# A nanobody against a PTS EIIA type-2 domain

The surface this nanobody covered ran across helices, strands and loops of a PTS EIIA type-2 domain-containing protein from Mammaliicoccus. It mixed leucines, isoleucines and a methionine with polar and charged side chains. Every structure and outcome here came from computation, and none was measured in a laboratory.

The target sequence: MNKNLFHEIQTKNTLYQDVIKEIGHQLKKDNTIKSHDNYFQEVLSREKDGNIEIFPEVILPHIQSENILETTIYLIKGKNDLIKWHNKPLKLIVLLNLKPNEDPEVLIEIQTFMRNLAEESYVETLIK

The starting nanobody: QVQLVESGGGLVQPGGSLRLSCAASGFGLLLLDMYWVRQAPGKGPEWLSHMELLGVSIKYTDSVKGRFTISRDNAKNTLYLQMNSLKPDDTAVYYCVALNYARRGRYYWGQGTQVTVSS

Predicted starting complex, target first:
């Protein structure tokens, strides 16, 4: 996987909202987003558009906005305990942050990754 | 589980313009393959435009190329079809259609919106 696009994180946080705050802080620190508060709101509000669970215990929060300065995908797992989302344990969070007007070659790489997520064996390799 | 609701159809004179909207729910538009399809009376469906997920590519059938433009607003989870230089032959029911990011499973269809181009 592209090292600058894909990030693997194991977190001590056990609640989804706290994980998103942790990631937003890191993204702001890396100058990858404009505003931490806007990032948190954008990611959480994504669920208003529908279900983000794509595979049992796997969710795919995804946003595209002017707040995103660099496109990133975070593969997030709990370090010691599973992360809770709506009182459900999660094996994996796939968090997509897409800047506007991204380069076509990057979009194709993400498209390929997204199409692979339909395959159970591929998802299991991400969970390990 | 994807639900699609079209709007913006109506009666328009030849040479006029119309913008159709497709409000999506149940899944984010960013990660759907989206289509506009029309069906005129007594004819089979015509697949007019395709926007691949993430907006990777946009394609049009020859009959609408240069006149129709597909676009989206991810914040509103809404797809658009801008129709310019309308002709009587464009008279049809227009459908918004979605397929998930894996291109597997079923197509999701909206209920359609009627466009009538007539003097």

Numbering ran sequentially along each chain, without an antibody scheme. The binder's CDR1 lay between the target's Asp49 and the strands carrying His62 and Leu98, while CDR2 and CDR3 met the helical stretch from Leu107 to Ala118. A script chose the mutations, always in the binder and always on the best design so far.

## Around the target's Arg115 and Asp49

We began with p.Asp33Tyr, which replaced an aspartate that formed a salt bridge with the target's Arg115. The variant scored below the starting design. Tyrosine still hydrogen-bonded to the arginine, and the binder's Glu52 picked up a salt bridge to it, but binder Leu30 lost packing. A bulky neutral ring was probably a poorer partner for that positive charge.

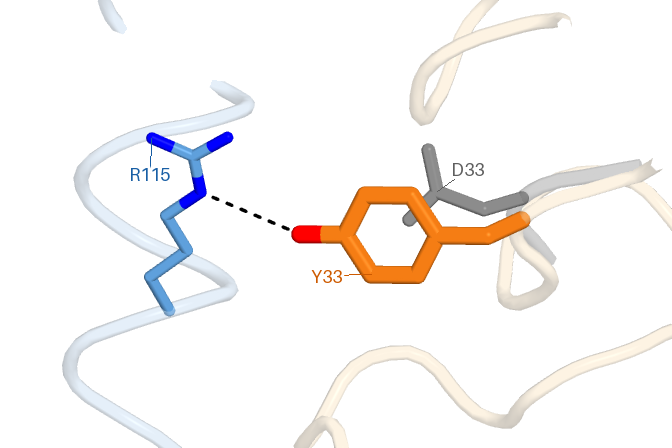
The p.Asp33Tyr site beside target Arg115, with the old side chain in gray, the new one in orange and target residues in blue. These views use one predicted model apiece and draw its polar contacts as dashes; the text counts only contacts that most of the models share.

Next came p.Phe27Tyr/p.Gly28Ile/p.Ala102Lys. Phe27 had a backbone hydrogen bond with the target's Asp49, Gly28 grazed its Arg46, Asp49 and His62, and Ala102 rested on its Ala118. The modelled interface deteriorated sharply, and the binder could not be placed reliably. Crowding at position 28 or a charge in hydrophobic surroundings at 102 might have been responsible.

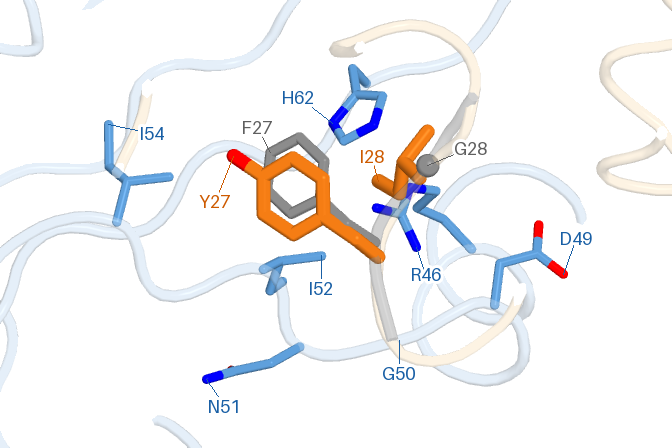
The p.Phe27Tyr/p.Gly28Ile mutations laid onto the earlier pose, near target Arg46, Asp49 and His62.

In p.Gly28Glu/p.Leu30Ile/p.Ala102Pro, the same glycine and alanine changed along with Leu30, which lay against the target's His62, Gln64 and Leu98. This scored below the starting design. Proline reached target Ile54, Leu60, Met114 and Leu117, but isoleucine only brushed Gln64 and Leu98. Glutamate paired with target Arg46 while approaching the negative Asp49. The costs in CDR1 may have outweighed the new packing.

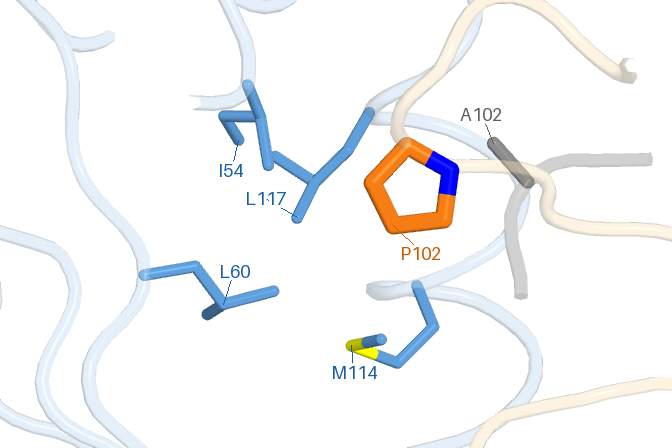
The p.Ala102Pro site among target Ile54, Leu60, Met114 and Leu117, with the old binder laid onto the new pose.

## The helical face around the target's Met114

The variant p.Gly26Leu/p.Leu31Pro/p.Val56Ser altered a glycine whose backbone bonded to target Asp49, a leucine touching target Leu60, His62 and Met114, and a valine on target Leu107 and Gln111. It scored far below the starting design, with no dependable binding geometry. Proline may have distorted CDR1, and serine offered less hydrophobic surface, but the effects could not be separated.

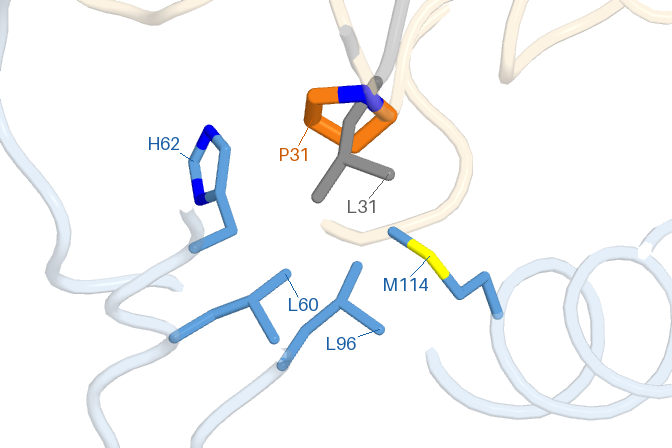
The p.Leu31Pro site with target Leu60, His62, Leu96 and Met114.

With p.Leu53Asp/p.Val56Asn, that valine changed together with Leu53, which sat on the target's Gln111 and Met114. The modelled interface deteriorated badly, leaving the pose uncertain. Burying polar groups costs them their water, and this patch probably offered little in return.

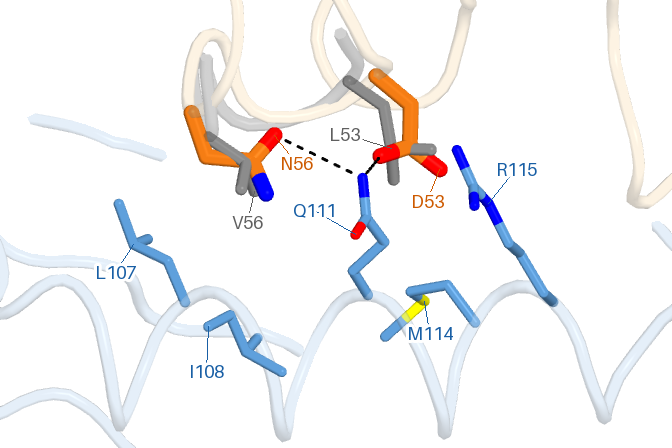
The p.Leu53Asp/p.Val56Asn sites beside target Leu107, Ile108, Gln111, Met114 and Arg115.

Then p.Tyr101Leu replaced a CDR3 ring that touched the target's Ile54, Met114, Leu117 and Ala118, at a position whose backbone bonded to Arg115. The variant scored about level with the starting design. Leucine kept the backbone bond without the packing, suggesting that the ring mattered less than its contacts implied.

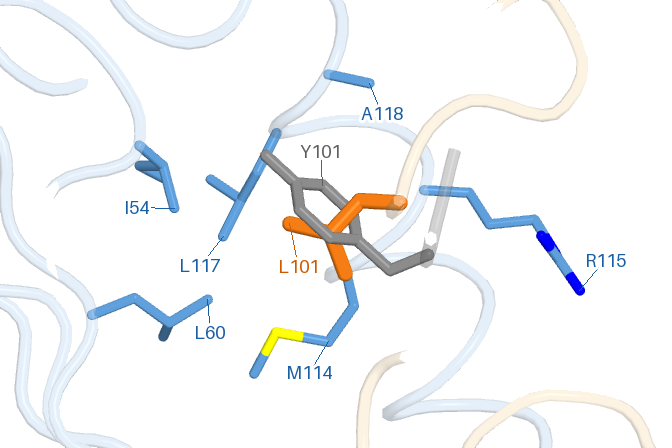
The p.Tyr101Leu site with target Ile54, Met114, Arg115, Leu117 and Ala118.

The combination p.Phe27Tyr/p.Leu53Ile/p.Leu54Met revisited Phe27, beside target Asp49, and Leu53, on target Gln111 and Met114. It also changed the binder's Leu54, which touched target Ile110 and Gln111. It scored far below the starting design and yielded no trustworthy pose. Side-chain shape may have mattered in CDR2, although p.Phe27Tyr had also been present in an earlier large decline.

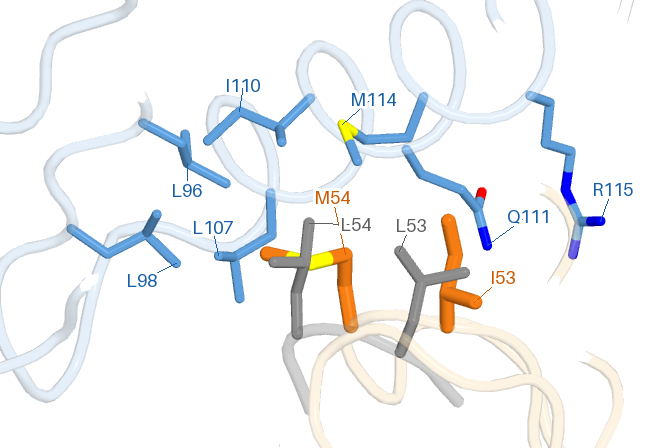
The p.Leu53Ile/p.Leu54Met sites near target Leu107, Ile110, Gln111 and Met114.

In p.Ala102Tyr, the only change was to the small residue resting on target Ala118. The modelled interface improved, and this became the best design so far. Tyrosine spread across the target's Ile54, Leu60, Leu117 and Ala118 and hydrogen-bonded to the backbone of Met114. Filling this hydrophobic patch apparently outweighed the losses, which included the salt bridge from binder Asp33.

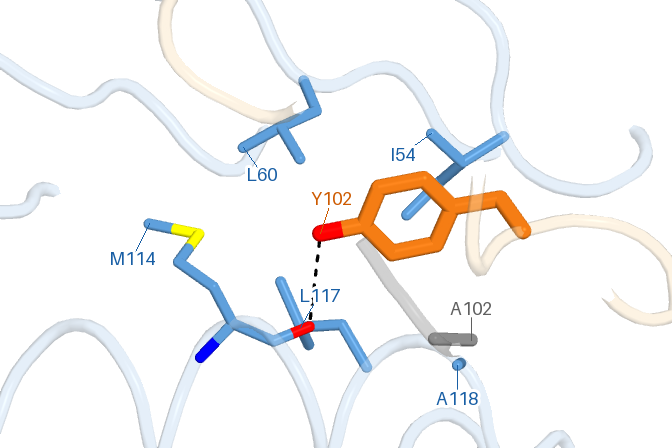
The p.Ala102Tyr site among target Ile54, Leu60, Met114, Leu117 and Ala118, with the old binder laid onto the new pose.

## Along the target's His62 strand

On that background came p.Leu31Tyr/p.Glu52Lys/p.Arg103Ser. Leu31 touched target Leu60, His62 and Met114, Glu52 hydrogen-bonded to target Gln111, and Arg103 now had no stable partner. The variant scored far below the best design so far. Tyrosine added hydrogen bonds to His62 and the Leu60 backbone, but lysine put a positive charge near target Arg115, and CDR1 lost its backbone bonds to Asp49. Repulsion was a plausible contributor.

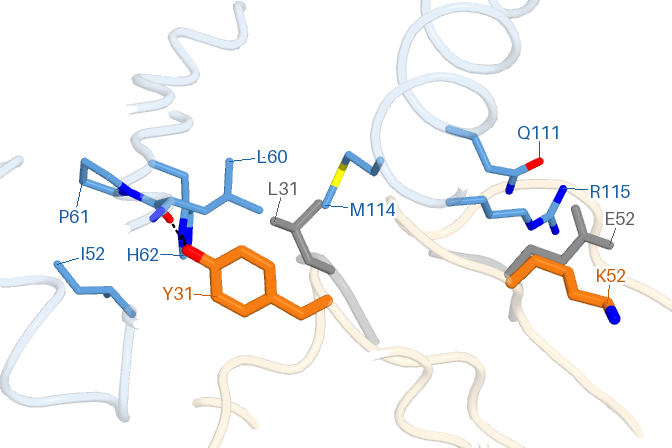
The p.Leu31Tyr/p.Glu52Lys sites with target Leu60, His62, Gln111 and Arg115.

We then saw p.Gly28Glu alone, at a glycine that only skimmed the target's His62. The modelled interface deteriorated. Glutamate formed a salt bridge with target Arg46 and a hydrogen bond with His62, yet sat near Asp49, and binder Gly26 and Phe27 lost their backbone bonds to the target. The loop seemed to accommodate a side chain poorly here, perhaps especially an acidic one.

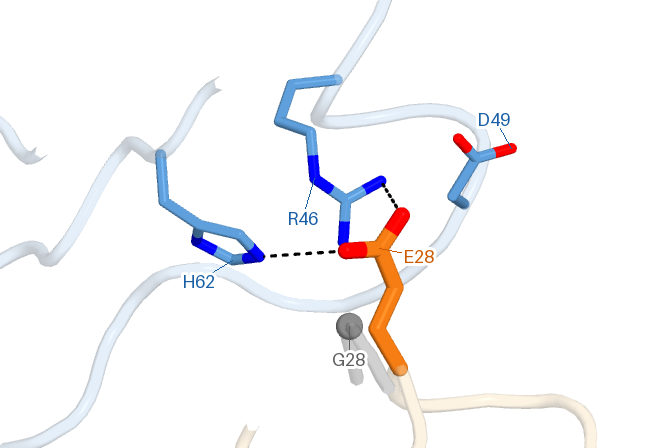
The p.Gly28Glu site with target Arg46, Asp49 and His62.

The pair p.Leu30Tyr/p.Gly105Ser changed the leucine on target His62, Gln64 and Leu98, plus a glycine with no lasting target contact. It scored above the best design so far and took its place. Tyrosine preserved the packing and added a hydrogen bond to the Gln64 backbone. CDR1 traded its earlier backbone bonds for new ones, from Gly26 to target Asp49 and from Gly28 to His62. Ser105 made no steady contact, so tyrosine was the likelier contributor, though it was never tested alone.

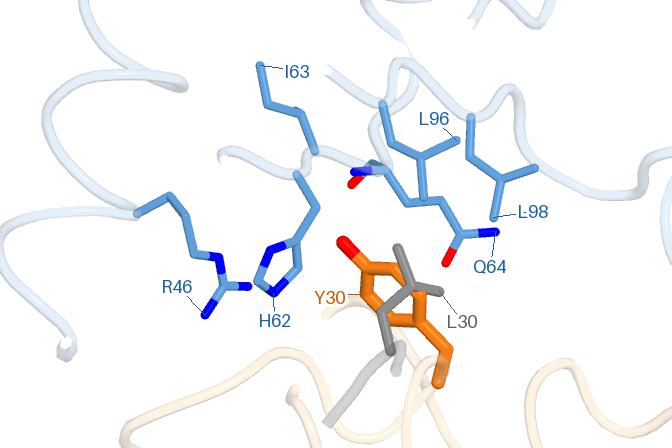
The p.Leu30Tyr site with target His62, Gln64, Leu96 and Leu98.

## Where CDR3 met the target's helix and loop

In p.Gly28Asn/p.Tyr101Pro, the glycine's backbone had bonded to target His62, and the tyrosine had leaned on target Arg115 and Ala118. The variant scored below the best design so far. Proline still touched Arg115 and asparagine bonded to His62, but binder Gly26, Tyr30 and Leu31 all lost contacts. That pattern suggested another disturbance of CDR1 from position 28.

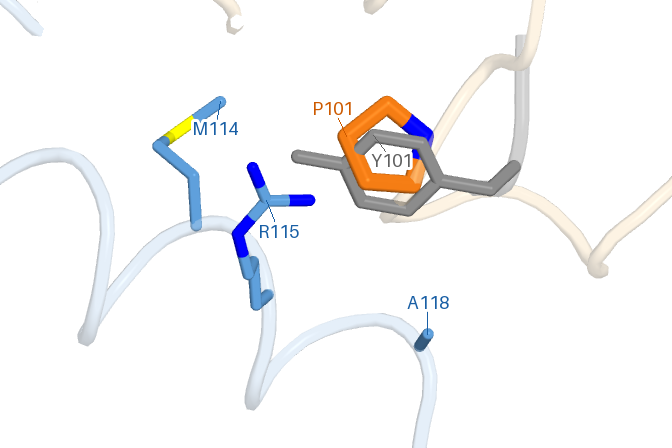
The p.Tyr101Pro site near target Met114, Arg115 and Ala118.

The variant p.Leu99Gln/p.Tyr101Pro/p.Arg104Pro changed the same tyrosine along with Leu99 and Arg104, neither of which then held a steady target contact. The modelled interface improved, and all three mutations were carried forward. Pro101 settled on target Met114 and Pro104 on Ala118, while Gln99 found no regular partner. Binder Tyr102 gained target Phe55, and binder Arg103 bonded to the backbone of target Ile54. The prolines may have held CDR3 in a suitable shape, but no mutation could be credited individually.

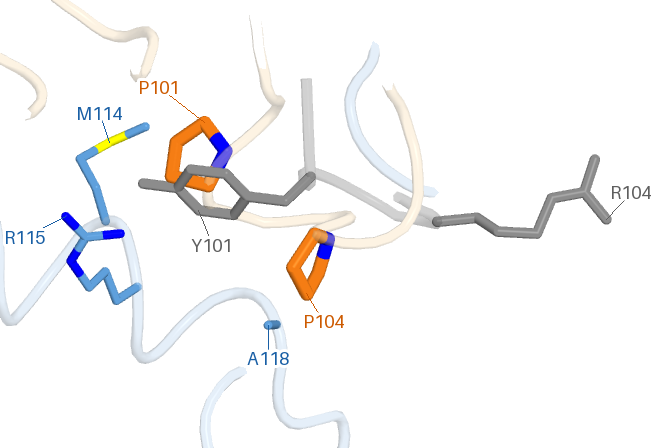
The p.Tyr101Pro/p.Arg104Pro sites beside target Met114, Arg115 and Ala118.

Next, p.Gly26Tyr/p.Tyr102Phe/p.Pro104Phe replaced the glycine bonded to target Asp49, the tyrosine on target Ile54, Phe55, Met114 and Leu117, and the proline on Ala118. It scored far below the best design so far. Tyr26 made only glancing contact, Phe102 stayed on the hydrophobic patch, and Phe104 touched Phe55. Binder Pro101 and Arg103 lost their contacts, so a reshaped CDR3 may have added to the lost bond at position 26.

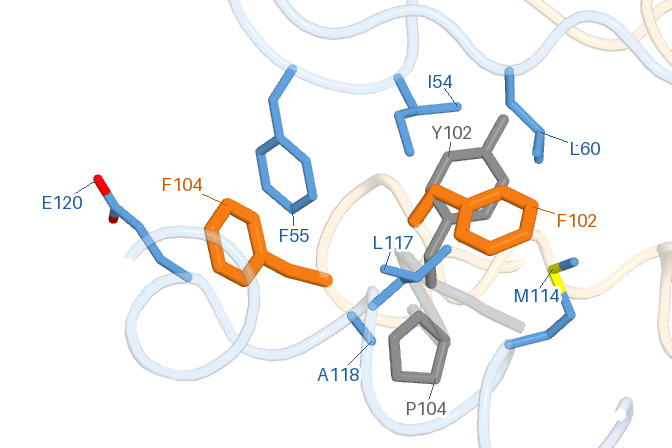
The p.Tyr102Phe/p.Pro104Phe sites with target Ile54, Phe55, Met114, Leu117 and Ala118.

With p.Tyr30Arg/p.Tyr102Pro, both introduced tyrosines changed, one on target His62, Gln64 and Leu98 and the other on the Ile54 and Met114 patch. The modelled interface deteriorated greatly. Arginine retained contact with Gln64 but gave up His62 and Leu98 and approached the target's positive Arg46. Proline no longer reached Phe55. Repulsion and reduced packing probably both contributed.

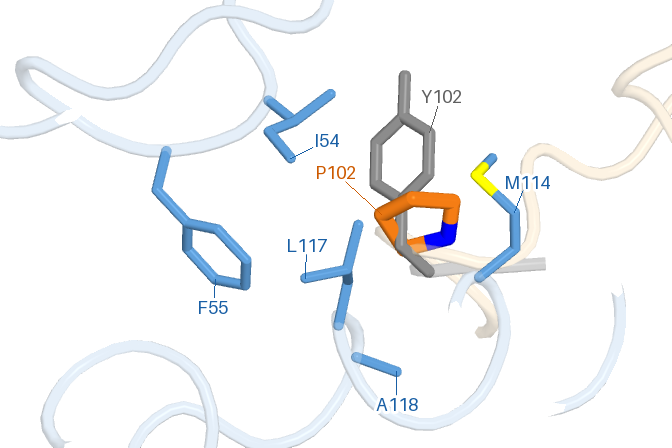
The p.Tyr102Pro site with target Ile54, Phe55, Met114, Leu117 and Ala118.

## The whole interface

The best design overall was p.Leu30Tyr/p.Leu99Gln/p.Tyr101Pro/p.Ala102Tyr/p.Arg104Pro/p.Gly105Ser. It scored far above the starting design, and its interface was predicted with confidence.

Its sequence: QVQLVESGGGLVQPGGSLRLSCAASGFGLYLLDMYWVRQAPGKGPEWLSHMELLGVSIKYTDSVKGRFTISRDNAKNTLYLQMNSLKPDDTAVYYCVAQNPYRPSRYYWGQGTQVTVSS

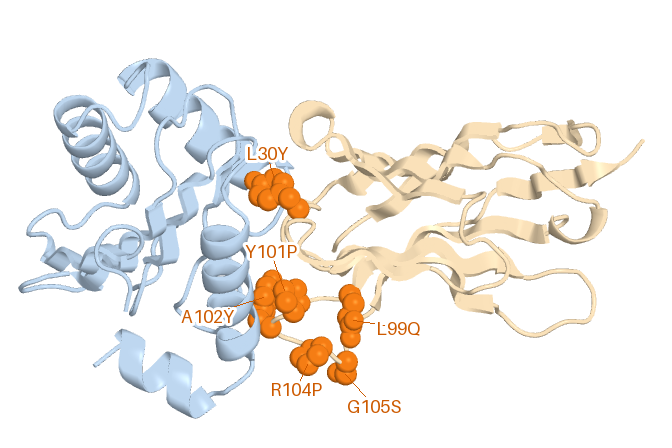
The final complex, with the target in pale blue, the binder in pale orange and side chains that differ from the start as orange spheres.

The predictions favored tyrosine at binder position 102, covering the target's Ile54, Phe55, Met114 and Leu117, and this was the only gain traced to a single mutation. They also favored tyrosine at 30, against target His62, Gln64 and Leu98, and prolines at 101 and 104, although these arrived with other changes. The best design kept leucines at 31, 53 and 54 and valine at 56, covering the target's Leu96 and the helical face from Leu107 to Met114. Its acidic Asp33 and Glu52 both paired with target Arg115.

Glycine was preferred at binder positions 26 and 28, where the backbone bonded to target Asp49 and His62. The modelling argued against side chains at those positions, polar replacements for the hydrophobic CDR2 residues, and positive charges near the target's Arg46 or Arg115, though most of that evidence came from combined mutations.